User: A phenylalanine on a strand, flanked by acidic residues, marks this site on the glycine cleavage system H protein.

The target is: MMNWEFREGLKYSKDHEWVRVDEGNLVIVGITDYAQHKLGDVVFVELPEVDDEVKAGESMGVIESVKAVADVFSAIDGVVTEVNEDLLDQPELLNQEPFEGGWIAKIELSNEGQLNELLDMEGYKEFIRQEEEG

My starting binder is: MSEEEILAEAAAYDDPVEAFRALIELRNRALRRAGGDRRLRRRIRKFYNRIMRRLARIYRARYAARQ

A model of the two together, with the target as the first chain:
């Protein structure tokens, strides 16, 4: 049975995205190990653009795999300051290193309080456990 | 090459991973030719994003039909 990986110190959304606070109000976002397993082999990633405004719950990108498509939903409100252009050449980084080389975007938060609405690692583990049982 | 011609060539591959790699190479070649022209680079990304979404739908339809 496969064990999914998690990282302590991150915040997680119910859309299977992680958020890492980098410096001040700057965060980095990506998809979880669980998400990349459910997607399968990623063949294409549609990234947001730098300076795009993102809003919690709205799509900021798309991941295409051989079996499925998933929106990348923002977990927070903010403005995109950087995108991971390595994903343009190597979309498989989302499968190989979802928490490291597979990061998607850096966002300057508009509302830091939104981080408190996200799940910590243990809350996300419990959420996944319920999804798998249902 | 037109969007339709690019899509048709990519869709002719048997292996979808190889098809997407070919499109990535075409897009990246176009991006290299655009250099630092941000407006042109954005247009190139939009053009190829549209093609890649269309290709993904074709392969997903083929995958579903084989199940």
């Amino acid at each position: 049975m496969m064990n999914w990986e998690f990282r302590e110190g991150l915040k997680y959304s119910k859309d299977h995205e992680w958020v890492r606070v980098d410096e001040g109000n700057l965060v980095i976002v990506g998809i979880t190990d669980y998400a990349q397993h459910k997607l399968g082999d990623v063949v294409f990633v549609e990234l947001p653009e730098v300076d795009d405004e993102v809003k919690a719950g709205e799509s900021m990108g798309v991941i295409e795999s051989v079996k499925a498509v998933a929106d990348v939903f923002s977990a927070i409100d903010g403005v995109v300051t950087e995108v991971n252009e390595d994903l343009l050449d190597q979309p498989e980084l989302l499968n190989q290193e979802p928490f490291e080389g597979g990061w998607i975007a850096k966002i300057e938060l508009s509302n830091e309080g939104q981080l408190n609405e996200l799940l910590d690692m243990e809350g996300y583990k419990e959420f996944i456990r319920q999804e798998e049982e249902g | 090459m037109s969007e339709e011609e690019i899509l048709a060539e990519a869709a002719a591959y048997d292996d979808p991973v190889e098809a997407f790699r070919a499109l990535i190479e075409l897009r990246n070649r176009a991006l290299r030719r655009a250099g630092g022209d941000r407006r042109l680079r954005r247009r190139i990304r939009k053009f190829y994003n549209r093609i890649m979404r269309r290709l993904a739908r074709i392969y997903r339809a083929r995958y579903a039909a084989r199940q």

How do they meet?

Reply: All structures and outcomes here are predictions, with no experiment behind them. The binder's second and third helices surround target Phe44 with Phe20, Asn49 and Met52. To one side, binder Arg27 reaches target Leu88; to the other, the end of the third helix lies along target residues Glu64 to Val69.

User: Would a binder with lysine in place of Ile24 be preferred?

Reply: No, neither is predicted to bind better. Both side chains rest against target Asp89 and Pro91 from the second helix, so lysine's carbon chain may stand in for isoleucine. Binder Arg27 gains a salt bridge to Asp89, but the start remains the working design.

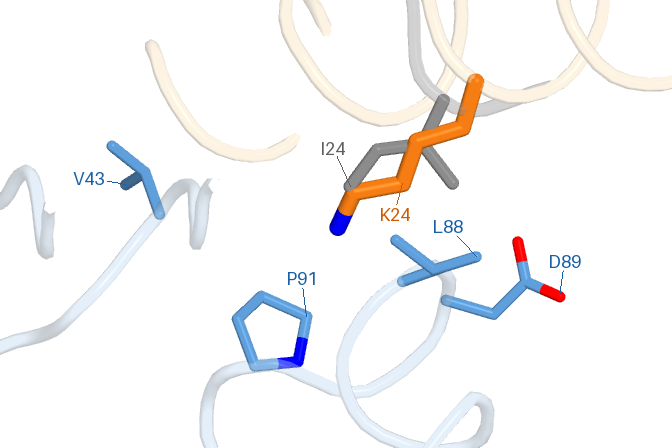
Lysine (orange) in place of Ile24 (gray), with target Val43, Leu88, Asp89 and Pro91 in blue. These views use one predicted model apiece and draw its polar contacts as dashes; the text goes by what most predictions agree on, which may be fewer bonds.

User: With valine in place of Arg42, does the binder become less sticky?

Reply: No, it is predicted to be about as sticky. This third-helix arginine only grazes target Glu49 and valine makes no lasting contact, so there seems little to lose. Arg42 stays.

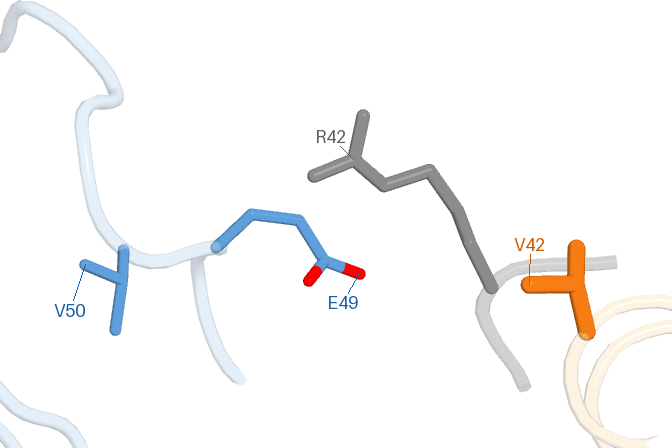
Valine in place of Arg42, with target Glu49 and Val50.

User: Would ordering tryptophan in place of Arg27 give me a better binder?

Reply: No, a far worse one is predicted. From the second helix, arginine lies against target Leu88 and hydrogen-bonds to its backbone. The tryptophan variant cannot be placed reliably on the target, so a poor fit of the bulky ring is only a guess.

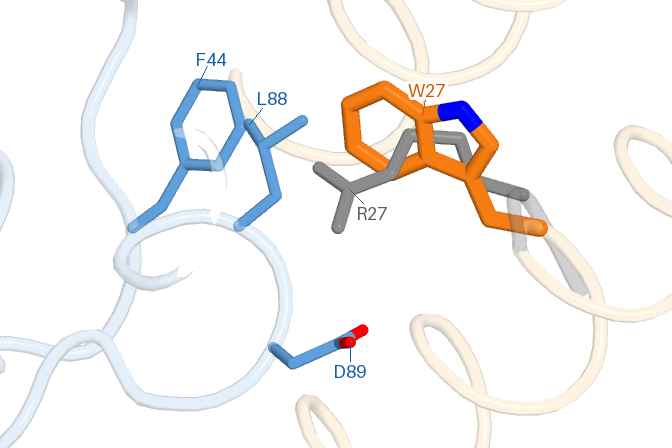
Tryptophan in place of Arg27, with target Phe44, Leu88 and Asp89.

User: Is the binder poorer with lysine in place of Asn28 and glutamine in place of Arg60?

Reply: No, it is predicted to be better, and both mutations enter the working design. On the second helix, Lys28 leans on target Asp89 where asparagine made a hydrogen bond. On the third, Arg60 had a salt bridge to target Glu64 and touched Ala68 and Val69. Glutamine instead hydrogen-bonds to Glu64 and the backbone of Ser65 and Ala68, while binder Arg57 takes over the salt bridge. An amide may suit that exposed backbone, but this trial cannot divide the credit between the mutations.

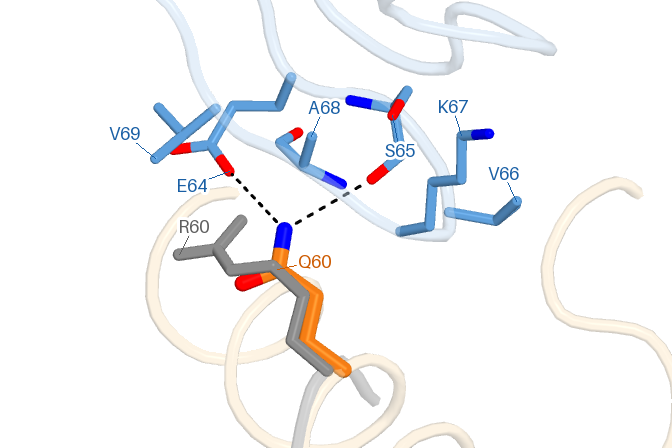
Glutamine in place of Arg60, with target Glu64 through Val69.

User: Would methionine in place of Phe20 be preferred over the working design?

Reply: No, the working design is predicted to bind better. Either residue meets target Val43 and Phe44 from the second helix, so the contacts alone do not explain it. A rigid ring may cover this hydrophobic patch better than a flexible chain.

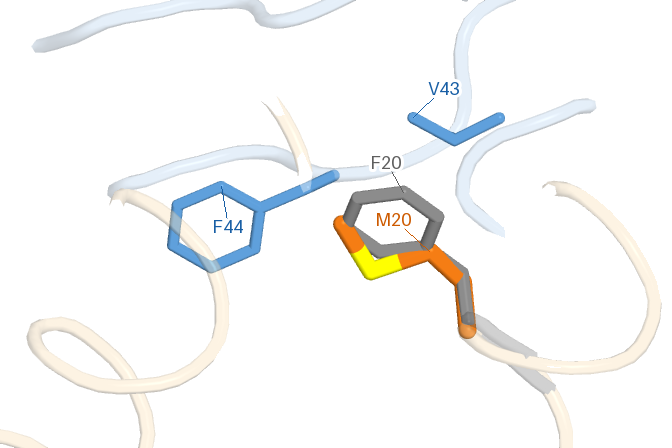
Methionine in place of Phe20, with target Val43 and Phe44.

User: Does tyrosine in place of Arg45 make the binder less sticky?

Reply: No, it is predicted to be stickier, and the mutation is kept. This third-helix position trades salt bridges with target Glu49 and Glu85 for packing against Leu88. Binder Arg27 gains a salt bridge to target Asp89, and binder Gln60 now rests on target Ala68. Meanwhile, the binder's Arg41 and Asn49 lose target Glu85 and Glu46, respectively. Covering the leucine may be worth more than salt bridges that compete with water.

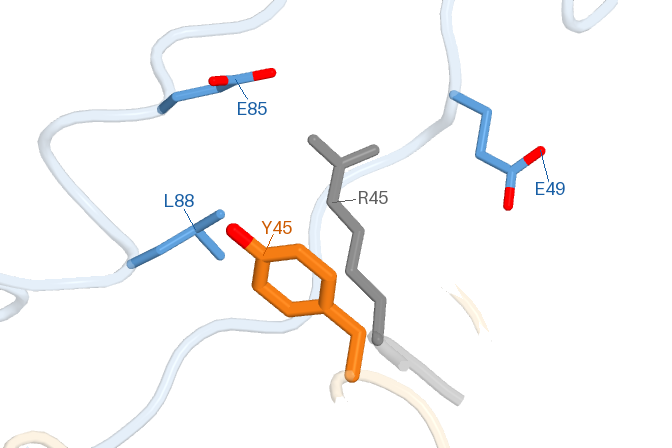
Tyrosine in place of Arg45, with target Glu49, Glu85 and Leu88.

User: Would I get a better binder by ordering phenylalanine in place of Tyr59?

Reply: Yes, a better one is predicted, so Phe59 is carried forward. With or without the hydroxyl, this third-helix ring only brushes target Val66, and the contacts leave the gain unexplained.

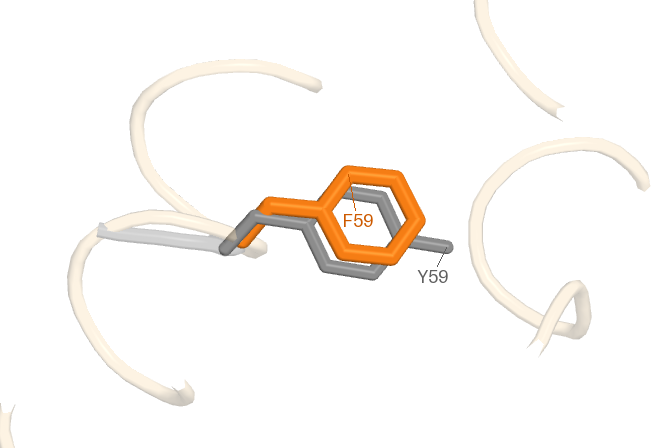
Phenylalanine in place of Tyr59, with no target residue near enough to draw.

User: Is the variant with threonine in place of Tyr63 a poorer binder?

Reply: Yes, it is predicted to be poorer. Near the end of the third helix, tyrosine lies against target Lys67, which threonine seems too short to reach. Binder Pro16 also loses target Val66, and the binder's Ala56 and Gln60 both lose target Glu64, suggesting that the ring steadies this whole side.

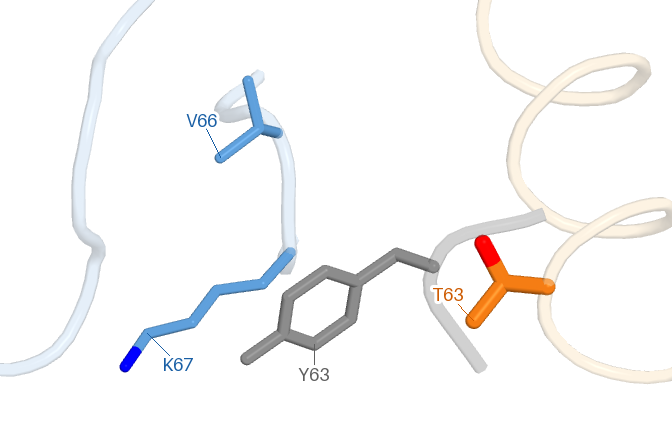
Threonine in place of Tyr63, with target Val66 and Lys67.

User: Would phenylalanine in place of Arg27 be preferred for engaging the target?

Reply: No, the working design is predicted to bind far better. The ring touches target Phe44 and Leu88 but cannot make arginine's backbone hydrogen bond or its salt bridge to Asp89. The binder shifts: its Ile24 leaves target Asp89 and Pro91 for Phe44, and its Tyr45 leaves Leu88. Binder Lys28 pairs with Asp89, but binder Glu25 brings a like charge close to that aspartate. With both aromatic replacements faring badly, arginine's polar contacts probably help set the pose.

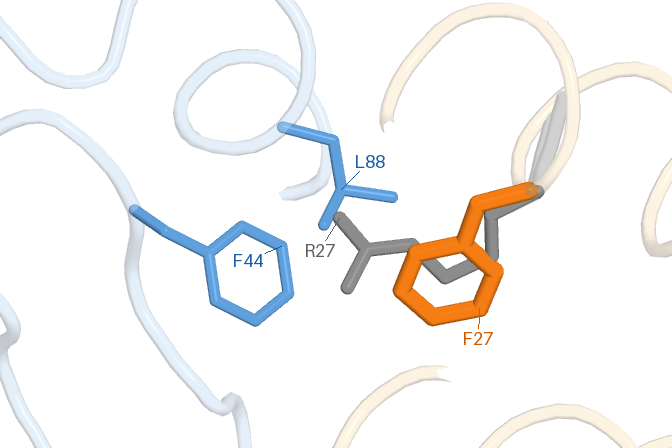
Phenylalanine in place of Arg27, with the old binder laid onto the new pose beside target Phe44 and Leu88.

User: With methionine in place of Tyr45, is the binder less sticky?

Reply: No, predicted binding is about equal, and Tyr45 stays. Methionine also covers target Leu88, although the salt bridge from binder Arg27 to target Asp89 disappears. Hydrophobic contact seems to matter more here than the ring itself.

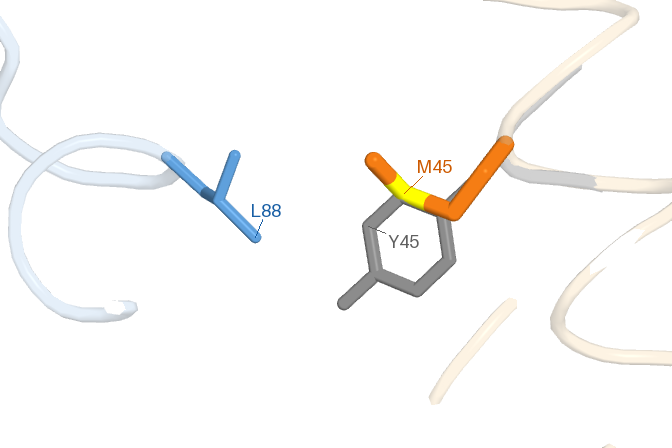
Methionine in place of Tyr45, with target Leu88.

User: Would ordering methionine in place of Gln60 improve on what I have?

Reply: No, expect a worse binder. Methionine touches target Ala68 and Val69 but gives up the hydrogen bonds to Glu64, Ser65 and Ala68, a likely cause of the decline. The binder's Ala56 and Arg57 also let go of Glu64.

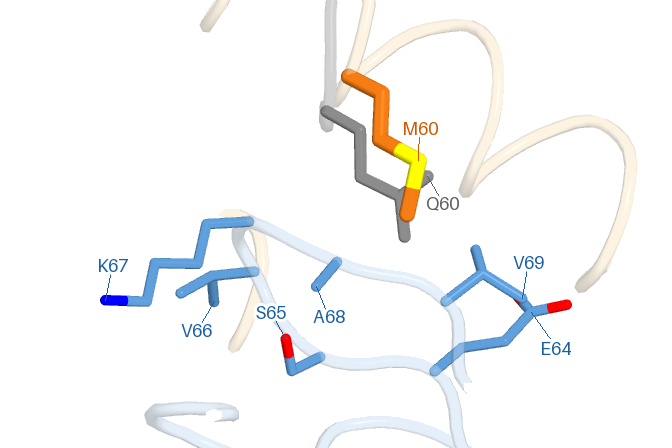
Methionine in place of Gln60, with target Glu64 through Val69.

User: Is the binder poorer with isoleucine in place of Ala56 and proline in place of Arg57?

Reply: Yes, far poorer in the prediction. Isoleucine keeps alanine's contact with target Glu64, but proline drops the salt bridge to it. Binder Gln60 loses its hydrogen bonds to target Glu64 and Ala68 and its contact with Lys67, while binder Tyr63 picks up target Val66. Proline may distort the third helix or isoleucine may crowd the interface; this trial isolates neither.

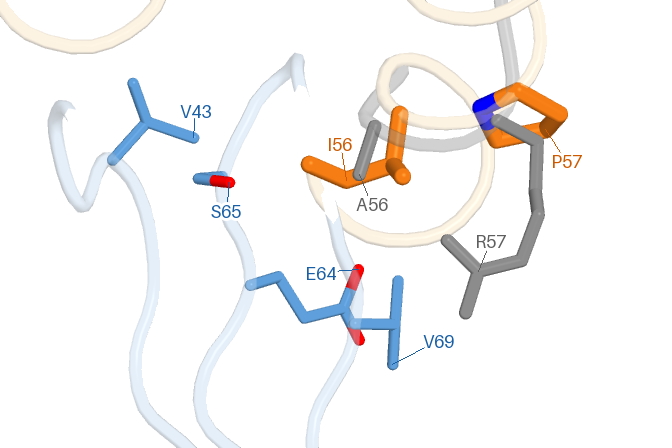
Isoleucine in place of Ala56 and proline in place of Arg57, with target Val43, Glu64, Ser65 and Val69.

User: Would phenylalanine in place of Gln60 be the preferred choice?

Reply: No, glutamine is predicted to bind better. The ring lies along target Lys67, Ala68 and Val69 without hydrogen bonds. The binder's Ala56 and Arg57 again lose target Glu64, and its Arg27 loses the bridge to target Asp89. As with methionine, packing seems unable to replace the amide's bonds.

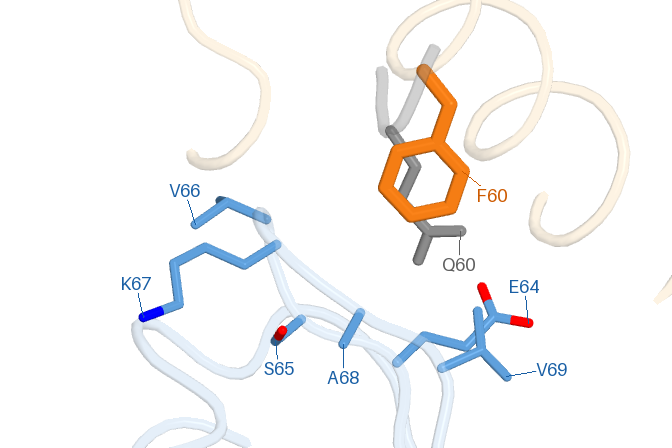
Phenylalanine in place of Gln60, with target Glu64 through Val69.

User: Does proline in place of Ala56 leave the binder less sticky?

Reply: Yes, it is predicted to be far less sticky. Alanine sits against target Glu64, whereas the proline variant has no dependable bound arrangement. Proline lacks the backbone hydrogen that helical bonding needs, so it plausibly disrupts the third helix.

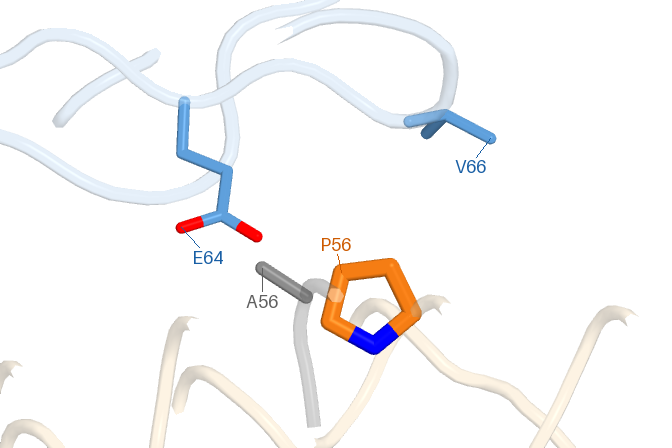
Proline in place of Ala56, with target Glu64 and Val66.

User: Would ordering valine in place of Pro16 get me a better binder?

Reply: No, the prediction is far worse. Both residues touch target Val66, and only the contact of binder Gln60 with target Lys67 is lost, which hardly explains so large a drop. Proline's rigidity may help shape the start of the second helix.

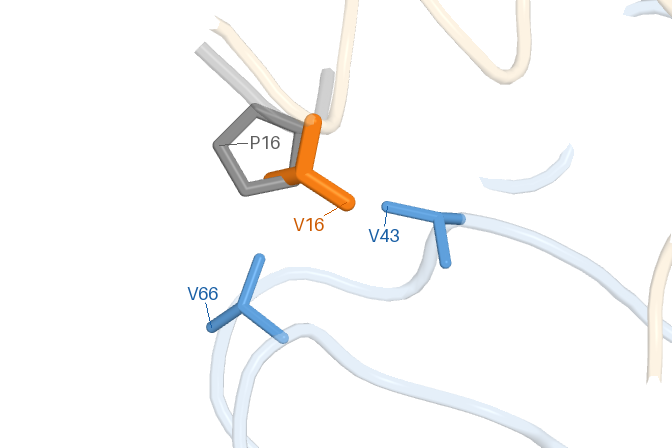
Valine in place of Pro16, with target Val43 and Val66.

User: Does valine in place of Met52 make a poorer binder?

Reply: Yes, a much poorer one is predicted. Valine still meets target Phe44 from the third helix and adds Glu64, but its neighbors rearrange. The binder's Ile24 and Arg27 move onto Phe44, while its Asn49 leaves Phe44 for target Glu46. Binder Pro16 loses target Val66, and Arg27 loses its bridge to target Asp89. A short, branched side chain probably fills this space less well than methionine.

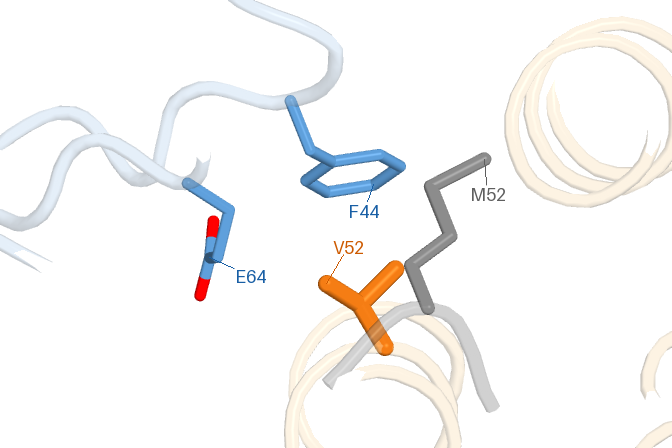
Valine in place of Met52, with target Phe44 and Glu64.

User: Which design comes out best overall?

Reply: The working design carrying Lys28, Tyr45, Phe59 and Gln60 is predicted to bind far better than the start, with a confidently modelled interface.

Its sequence is: MSEEEILAEAAAYDDPVEAFRALIELRKRALRRAGGDRRLRRRIYKFYNRIMRRLARIFQARYAARQ

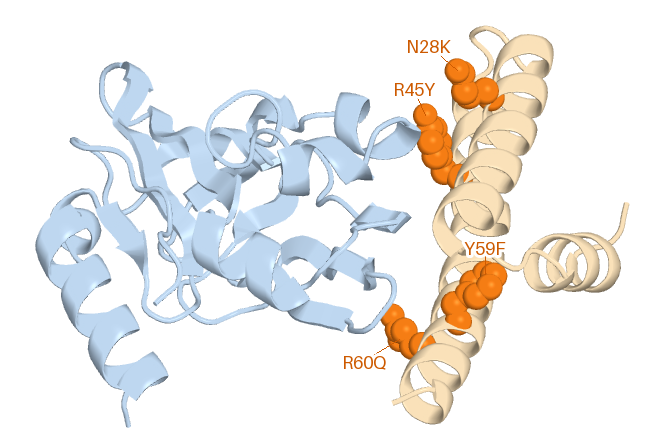
The final complex, with the target pale blue, the binder pale orange and the side chains changed from the start as orange spheres.

User: What does this target want from a binder?

Reply: The predictions favor a hydrophobic center, with the binder's aromatic Phe20 and long Met52 on target Phe44. On one flank, they favor binder Arg27 bonding to the backbone of target Leu88, with tyrosine or methionine at binder position 45 covering that leucine. On the other, they favor hydrogen bonds from binder Gln60 to target Glu64 and the nearby backbone, with the binder's Pro16 and Tyr63 against target Val66 and Lys67. Phenylalanine is preferred to tyrosine at binder position 59 for unclear reasons, while positions 24 and 42 tolerate the mutations tried.

In the binder, the predictions argue against aromatic rings at 27, hydrophobic replacements at 60, methionine at 20, valine at 16 or 52, a short side chain at 63, and proline within the third helix.